The target is a bacterial protein of the carboxymuconolactone decarboxylase family, a group named after an enzyme in the breakdown of aromatic compounds. The chain shown may be one domain of a longer protein.

Target sequence: MKDLHQKGRDVVGELIPDGKARLDKIFEVAPGLEELAVGVVYGHLRSRPALDARTREAAAISAIIASGGAGTPIRVHTRTGLSSGLAPAEITEIVTEAAAFSGFPRGDGPRTHQGGVRGSWRARAARSGAA

The site is a largely helical surface. One stretch, from Pro88 through Ile91, Thr92 and Val95, offers mostly small or nonpolar side chains. Beside it, Arg75 and Arg79 bring positive charge, with Thr78 between them. Loops around Gly69 and Ser102 expose backbone that can accept or donate hydrogen bonds, and Trp121 adds a broad aromatic face.

The binder is an 80-residue minibinder made of three helices.

Starting binder sequence: SSEFEYRKERLLRIGAHVMLAMIESGALKKYPTDKIKEAAEKVLENPNEETLSNFEKLYIKIMEDEEKQEKIAEVAKELQ

Computed backbone of the complex, before any changes:
């Protein structure tokens, strides 16, 4: 039987054509972290039955945006989101939704930035999603 | 307000990363992507009003077309 880490690497390889080569580069600099993160996310969590792959990717993209992340994690999960069955329009709607409710620091302090999106960009984002 | 501008700029920087990943993966191969690829790259190099506005226009056009194409395909299937 394959162990959890090997199962996770296989899943990444299915989702991203060069995925295993990318993981090998991470393994060179942080082998313990690569083994744990890949095994947990792709080997274990992705196999759990309560959410389908599409929903898990939407949650991952949303969590990255809410944490203030960008760049490589967003690019990775755009690719794995497409491979998991999210359409381009669905990915942009997930990004728009998550960005509308984030942009303040994690752990927030005493206020929310409610209402900061009242106006044209919320209406534009909704129209692009509804069309 | 500066809050609105911050959130809009962040959304467009995220959108630039998304667009580049979609182009790289072949998800938008039916479109001529040279202009939007360049616009996304310019946002990531120097996010300012000009680069953000140029990218936003192209990003919205492509995504609105994608949504319309999916709706047309669904209606066509239902009529068969």
């Amino acid at each position: 039987m394959k162990d959890l880490h090997q199962k996770g690497r296989d899943v990444v390889g299915e989702l991203i054509p060069d995925g295993k080569a990318r993981l090998d580069k991470i393994f060179e600099v942080a082998p313990g972290l690569e083994e744990l993160a890949v095994g947990v996310v792709y080997g274990h969590l992705r196999s759990r039955p309560a959410l389908d792959a599409r929903t898990r990717e939407a949650a991952a993209i949303s969590a990255i945006i809410a944490s203030g992340g960008a760049g490589t994690p967003i690019r990775v999960h755009t690719r794995t989101g497409l491979s998991s069955g999210l359409a381009p329009a669905e990915i942009t709607e997930i990004v728009t939704e998550a960005a509308a409710f984030s942009g303040f620091p994690r752990g927030d302090g005493p206020r929310t930035h409610q209402g900061g999106v009242r106006g044209s960009w919320r209406a534009r984002a909704a129209r692009s999603g509804a069309a | 307000s500066s809050e609105f501008e911050y959130r809009k700029e962040r959304l467009l920087r995220i959108g630039a990363h998304v667009m580049l990943a979609m182009i790289e993966s072949g998800a938008l191969k039916k479109y001529p992507t040279d202009k939007i690829k360049e616009a996304a790259e310019k946002v990531l190099e120097n996010p300012n009003e000009e680069t953000l506005s140029n990218f936003e226009k192209l990003y919205i056009k492509i995504m609105e077309d994608e949504e319309k194409q999916e709706k047309i395909a669904e209606v066509a299937k239902e009529l068969q």

Helix 1 does most of the work in the starting model. Ile14 packs against the target's Ile65 and Val95, Leu11 against Val95 and Trp121, and Met22 against Thr78, Pro88 and Ile91. His17 packs on Gly71 and Arg75 and hydrogen-bonds to Arg75, while Glu24 forms a salt bridge with Arg79. Helix 3 adds Tyr59 and Met63, both against Thr92. Every structure and every outcome below is computed, resting on a model's own judgement of the interface; nothing has been measured.

Each round changes the working design, the best version so far, and compares the result with it.

## Round 1: the end of helix 1

The substitution is p.Glu24Asp, near the end of the binder's helix 1. The variant is predicted to bind about as tightly as the working design, which stays as it was. Glu24 forms a salt bridge with the target's Arg79; Asp24 keeps the negative charge but makes only marginal contact. Aspartate's side chain is shorter, which probably explains the lost reach. The unchanged prediction suggests that this salt bridge carries little weight here.

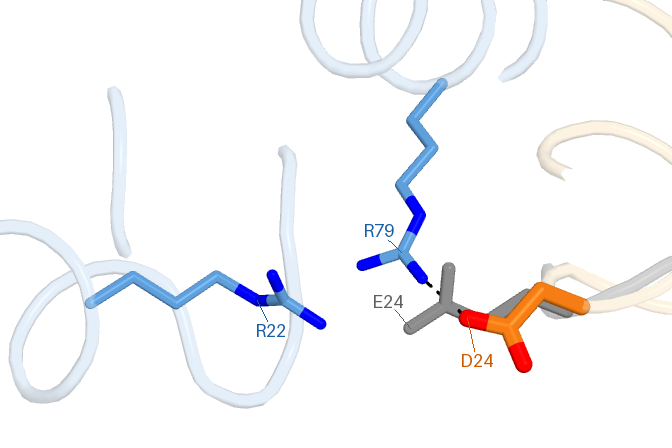
Close-up of p.Glu24Asp with the target's Arg22 and Arg79; the old side chain is gray, the new one orange and the target's residues blue. Throughout, dashed lines are the polar contacts of just the one model drawn; the text counts only contacts that most of the models share.

## Round 2: the start of helix 1

Next comes p.Phe4Leu, at the opposite end of the same helix. Predicted binding is again about the same, and the substitution is not carried forward. Phe4 packs on the target's Trp121, whereas Leu4 has no lasting contact. Two neighbors also lose something: Arg7 its hydrogen bond to the backbone of Ser102, and Leu11 its packing on Val95. Leucine is smaller and not aromatic, a likely reason for losing the tryptophan, yet the prediction hardly registers the loss.

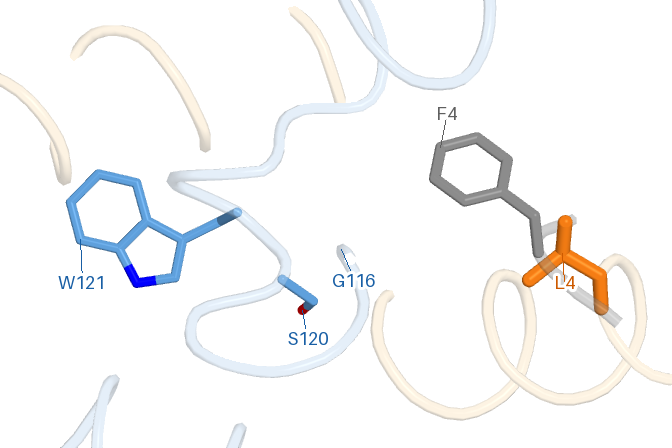
Close-up of p.Phe4Leu with the target's Gly116, Ser120 and Trp121.

## Round 3: facing the arginines

Position 21, on helix 1, receives p.Ala21Glu. The variant is predicted to bind no more tightly and no more weakly, to within a small margin, so alanine stays. Ala21 packs on the target's Arg75 and Thr78. Glu21 keeps those contacts, adds packing on Arg79, and forms salt bridges with Arg22, Arg75 and Arg79.

The binder also shifts in its pose. His17 loses its hydrogen bond to Arg75 and Leu20 its packing there, while Ile14 gains Ile74 and Ser25 gains Arg79. Opposite charges explain the new salt bridges; their benefit may be offset by what is lost nearby.

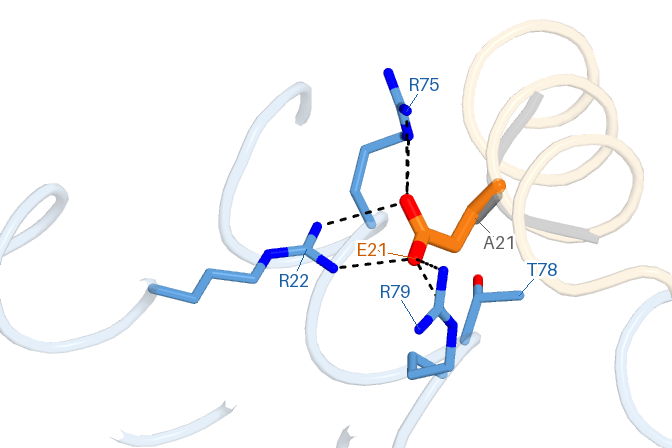
Close-up of p.Ala21Glu with the target's Arg22, Arg75, Thr78 and Arg79.

## Round 4: a glycine in helix 1

The substitution is p.Gly15Leu, in the middle of helix 1. It is predicted to bind more tightly, by a clear margin, and becomes part of the working design. Gly15 has no steady contact with the target; Leu15 packs on Thr92 and Val95. The pose shifts, and Leu11 gains packing on Thr96. The likely reason is that leucine supplies a nonpolar side chain where glycine has none, covering a mostly nonpolar part of the target.

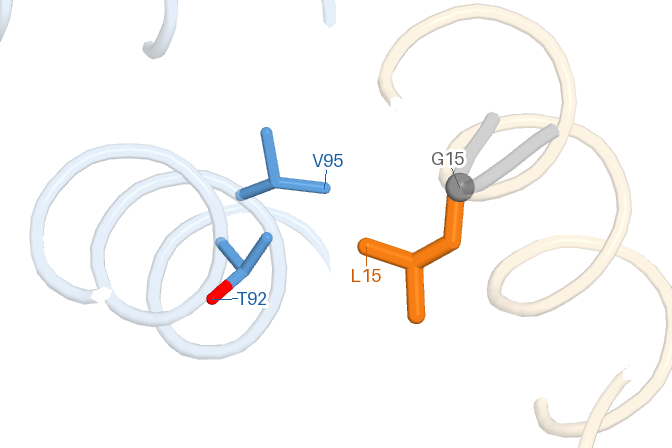
Close-up of p.Gly15Leu with the target's Thr92 and Val95.

## Round 5: helix 2

Now p.Leu44Asn swaps a nonpolar residue for a polar one on helix 2. The variant is predicted to bind more weakly, and leucine is kept. Both Leu44 and Asn44 make only slight contact with the target's Arg75. The pose shifts, Glu24 gains salt bridges with Arg22 and Arg79, and Glu67 no longer sits close to the like-charged Glu93. Those changes look favorable, if anything, so the contacts do not explain the weaker prediction.

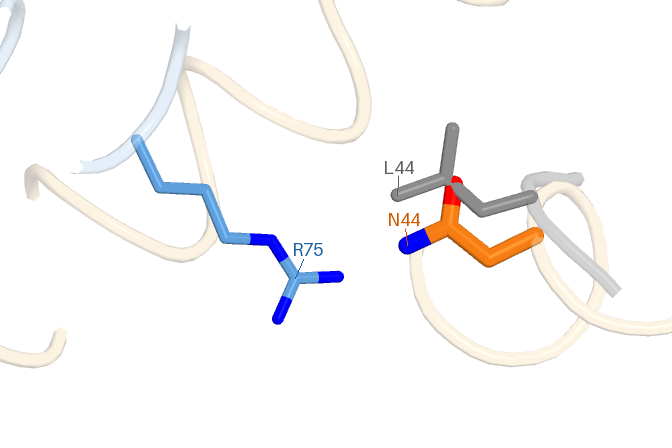
Close-up of p.Leu44Asn with the target's Arg75, the old binder laid onto the new pose.

## Round 6: helix 3

The substitution p.Met63Tyr puts an aromatic ring on helix 3. It is predicted to bind much more weakly, and the working design keeps methionine. Met63 packs on the target's Thr92, but Tyr63 finds no steady partner. The pose shifts, and Leu11 loses Val95. Glu24 gains a salt bridge with Arg79, and Glu67 moves away from Glu93, without rescuing the prediction. Tyrosine is bulkier and more rigid than methionine, so it may simply fit poorly here.

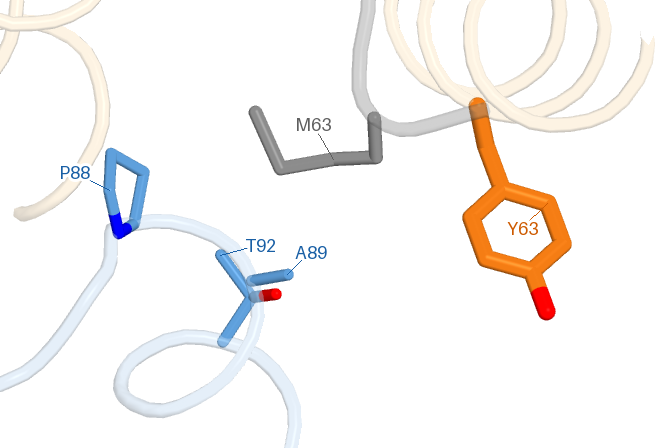
Close-up of p.Met63Tyr with the target's Pro88, Ala89 and Thr92.

## Round 7: the middle of helix 1

At position 14, p.Ile14Gly removes a whole side chain. The variant is predicted to bind far more weakly, so isoleucine remains. Ile14 packs on the target's Ile65 and Val95; Gly14 contacts nothing steadily. After a shift in pose, Leu11 packs on Ala99, and His17 packs on Ala70 and hydrogen-bonds to the backbone of Gly71. Glu67 also leaves the vicinity of Glu93. These gains do not make up the difference, probably because a nonpolar contact at the center of the helix has gone.

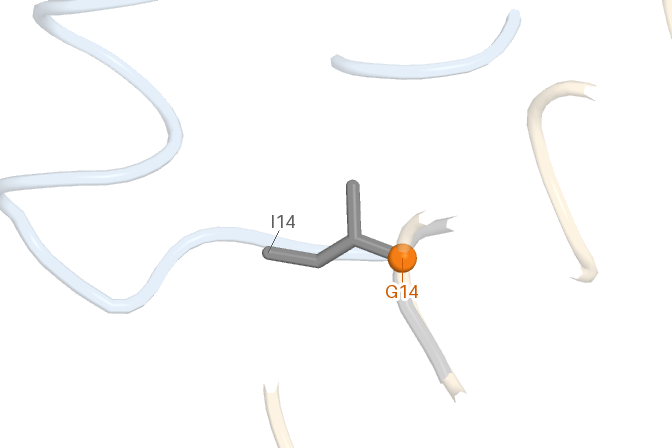
Close-up of p.Ile14Gly, the old binder laid onto the new pose, with no target residue close enough to be drawn.

## Round 8: the first turn

The substitution p.Glu3Trp exchanges a charged residue for a large aromatic one at the start of helix 1. Predicted binding stays about level, and the working design is unchanged. In the current pose, Glu3 packs on the target's Phe104, and so does Trp3. Elsewhere, Arg7 gains a hydrogen bond to the backbone of Ala99, Leu11 gains packing on Ala99, and Glu24 gains a salt bridge with Arg79. The shared contact with Phe104 may be why so large a change matters so little.

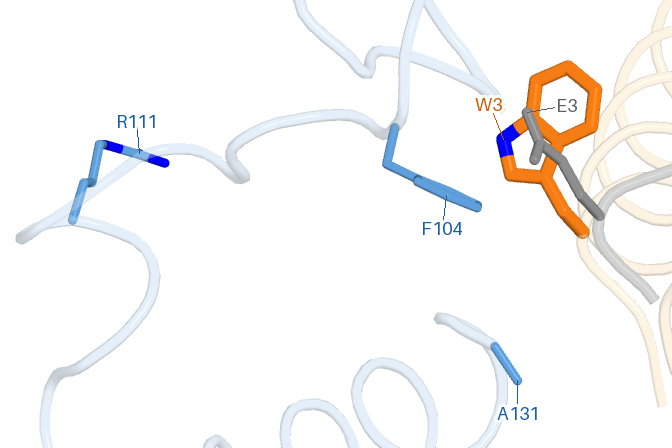
Close-up of p.Glu3Trp with the target's Phe104, Arg111 and Ala131.

## Round 9: helix 3 again

Position 63 returns with p.Met63Gly. This variant is predicted to bind more weakly, though the drop is smaller than with tyrosine, and methionine stays. Packing on the target's Thr92 disappears, as it did in the tyrosine variant. The other changes match too: the pose shifts, Leu11 loses Val95, Glu24 gains Arg79, and Glu67 moves off Glu93. Neither a bare glycine nor a bulky tyrosine replaces the methionine contact, which suggests that this contact is worth keeping.

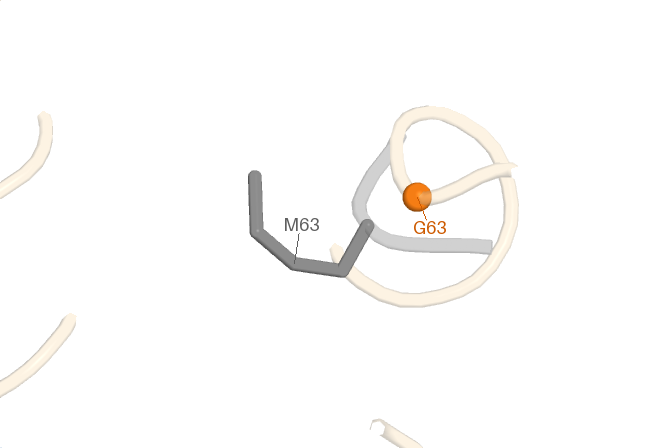
Close-up of p.Met63Gly, the old binder laid onto the new pose, with no target residue close enough to be drawn.

## Round 10: position 11

On helix 1, p.Leu11Arg introduces a long, positively charged side chain. It is predicted to bind more tightly, and arginine joins Leu15 in the working design. Leu11 packs on the target's Val95 and Thr96; Arg11 packs on Thr96 and Ala99 instead. Glu24 gains salt bridges with Arg75 and Arg79, and Met63 gains packing on Pro88. Arginine's length probably helps it reach Ala99, but the changes elsewhere may contribute as much.

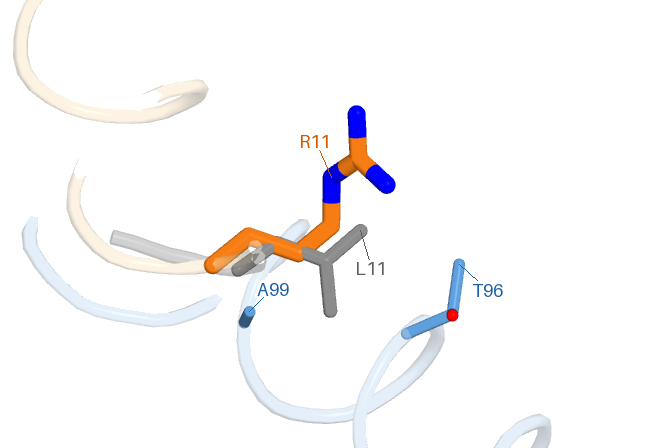
Close-up of p.Leu11Arg with the target's Thr96 and Ala99, the old binder laid onto the new pose.

## Round 11: position 13

The substitution is p.Arg13Tyr, also on helix 1. The variant is predicted to bind much more weakly, and the working design stands. Arg13 makes no steady contact, whereas Tyr13 packs on the target's Ala70, Trp121 and Ala125. Tyr6 and Arg10 also gain Trp121, and Glu9 gains a salt bridge with Arg122. On helix 3, however, Met63 loses Pro88 and Ala89, and Glu67 loses Ala89. The bulky ring may favor one edge of the interface at the expense of the other.

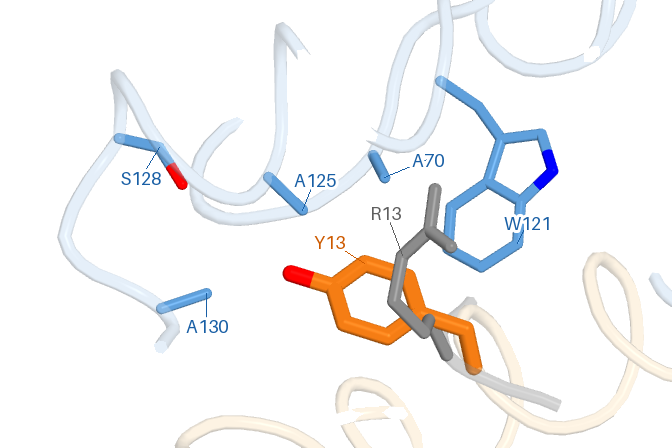
Close-up of p.Arg13Tyr with the target's Ala70, Trp121, Ala125, Ser128 and Ala130, the old binder laid onto the new pose.

## Round 12: position 14 again

Here p.Ile14Phe keeps the position nonpolar but makes it aromatic. Predicted binding is about the same, and isoleucine is retained. Ile14 now packs on the target's Ile65, Ile74 and Val95; Phe14 holds the first two and loses Val95. Glu24 exchanges its salt bridge with Arg75 for one with Arg22, and Leu28 loses Pro88. Set beside the glycine variant, this suggests that a sizeable nonpolar side chain matters more here than its exact shape.

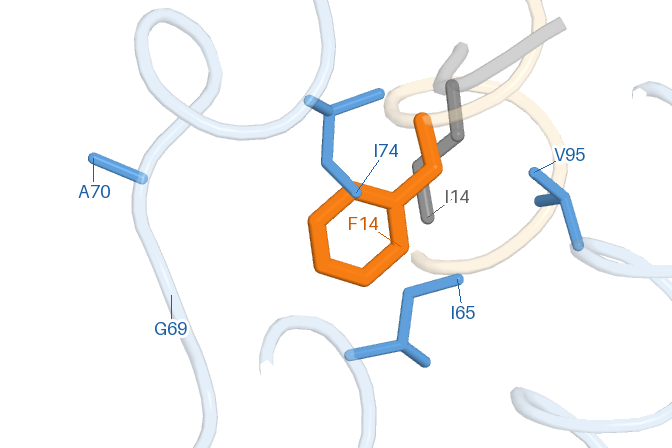
Close-up of p.Ile14Phe with the target's Ile65, Gly69, Ala70, Ile74 and Val95.

## Round 13: three positions at once

This round combines p.Leu15Gly/p.His17Ala/p.Met63Leu. Together they are predicted to bind far more weakly, and none is kept. In the working design, Leu15 packs on the target's Thr92 and Val95, His17 packs on Gly71 and Arg75 and hydrogen-bonds to Arg75, and Met63 packs on Pro88, Ala89 and Thr92. The model cannot place the variant reliably, so its new contacts cannot be read. Lost side-chain bulk at 15 and 17 is a plausible cause, but the blame cannot be divided among the three.

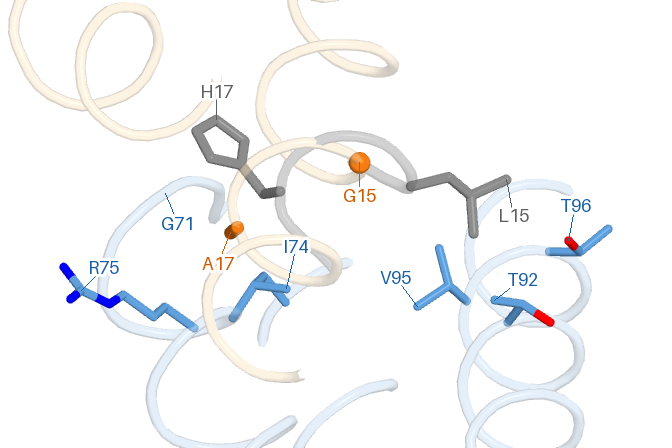
Close-up of p.Leu15Gly and p.His17Ala with the target's Gly71, Ile74, Arg75, Thr92, Val95 and Thr96.

## Round 14: helices 1 and 3 together

Another combination follows: p.Met19Ala/p.Leu20Ile/p.Glu70Leu. It is predicted to bind more tightly, and all three substitutions enter the working design. Position 19 has no steady contact before or after, and position 20 packs on the target's Arg75 either way. Glu70 touches nothing steadily, while Leu70 packs on Ala87.

Tyr59 also gains a hydrogen bond to Thr92. Against that, Glu24 loses its salt bridge with Arg75, and Met63 and Glu67 lose Ala89. The new nonpolar contact at 70 is a reasonable candidate for the gain, but no variant isolates it.

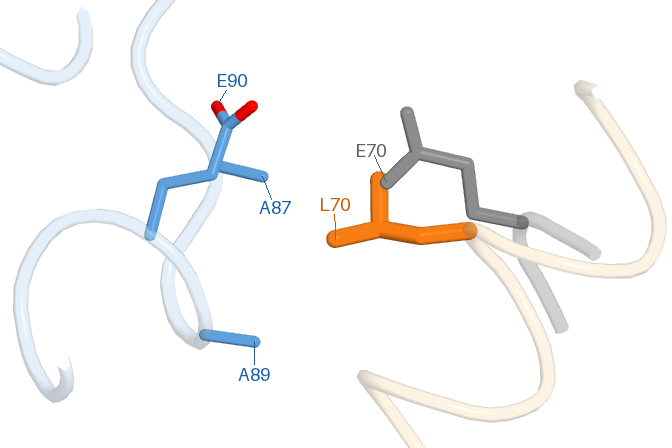
Close-up of p.Glu70Leu with the target's Ala87, Ala89 and Glu90, the old binder laid onto the new pose.

## Round 15: a like-charged pair

On helix 3, p.Glu67Asn replaces a negative side chain with a neutral one. The prediction is essentially unchanged, and glutamate stays. Glu67 lies close to the target's Glu93, which is also negative; Asn67 makes slight contact with Ala89, and Met63 regains packing there. Removing the like charge should ease some repulsion, but apparently too little to matter in this model.

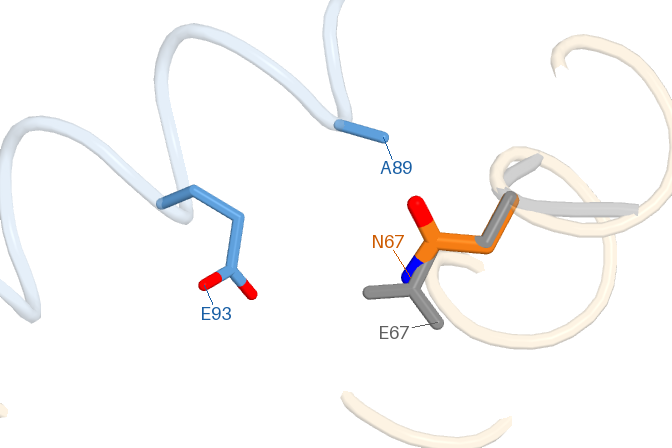
Close-up of p.Glu67Asn with the target's Ala89 and Glu93.

## Round 16: away from the interface

The substitution p.Asp34Pro falls on helix 2. Predicted binding is about the same, and aspartate is retained. Neither residue has a steady contact with the target, which fits the small effect. The one recorded gain is elsewhere, where Leu70 packs on the target's Glu90.

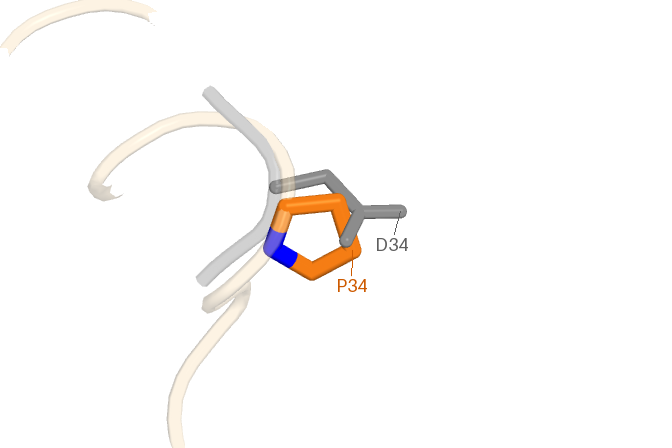
Close-up of p.Asp34Pro, with no target residue close enough to be drawn.

## The final design

The best design is the one from Round 14, carrying p.Leu11Arg/p.Gly15Leu/p.Met19Ala/p.Leu20Ile/p.Glu70Leu relative to the start. It is predicted to bind far more tightly than the starting binder, and its modelled interface is confident.

Final binder sequence: SSEFEYRKERRLRILAHVAIAMIESGALKKYPTDKIKEAAEKVLENPNEETLSNFEKLYIKIMEDEEKQLKIAEVAKELQ

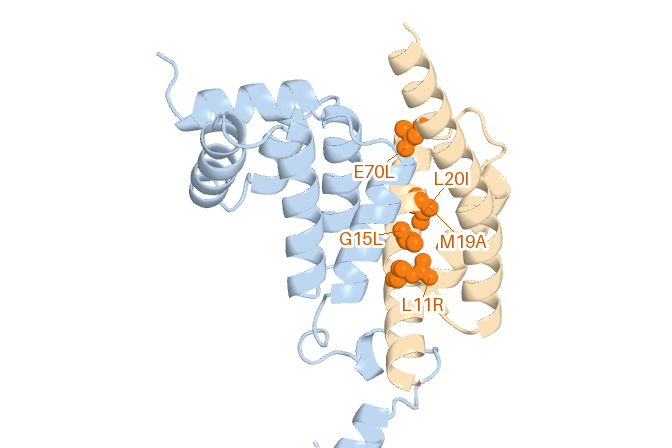
The whole final complex, with the target pale blue, the binder pale orange and the side chains that differ from the start shown as orange spheres.

## What this target wants from a binder

The predictions favor a helix that lays nonpolar side chains along the target's Ile65, Ile74, Thr92 and Val95. Position 14 needs real nonpolar bulk: isoleucine and phenylalanine are predicted to be about equal, and glycine is much worse. Position 15 favors leucine over glycine, and position 11 favors a long arginine across Thr96 and Ala99.

On helix 3, methionine at 63 is preferred to tyrosine or glycine; leucine there was tried only in a combination. Leucine at 70 looks promising against Ala87, but its share of the gain is unproven. His17 contacts Gly71 and Arg75 in the final model and seems sensible to keep, though it too was changed only alongside others.

The predictions advise against tyrosine at 13, despite its many new contacts, and against asparagine at 44, for reasons the contacts leave open. Positions 3, 4, 21, 24, 34 and 67 tolerated the single substitutions tried. Added salt bridges to the target's arginines did not reliably improve the prediction, so filling the nonpolar surface is the better first aim.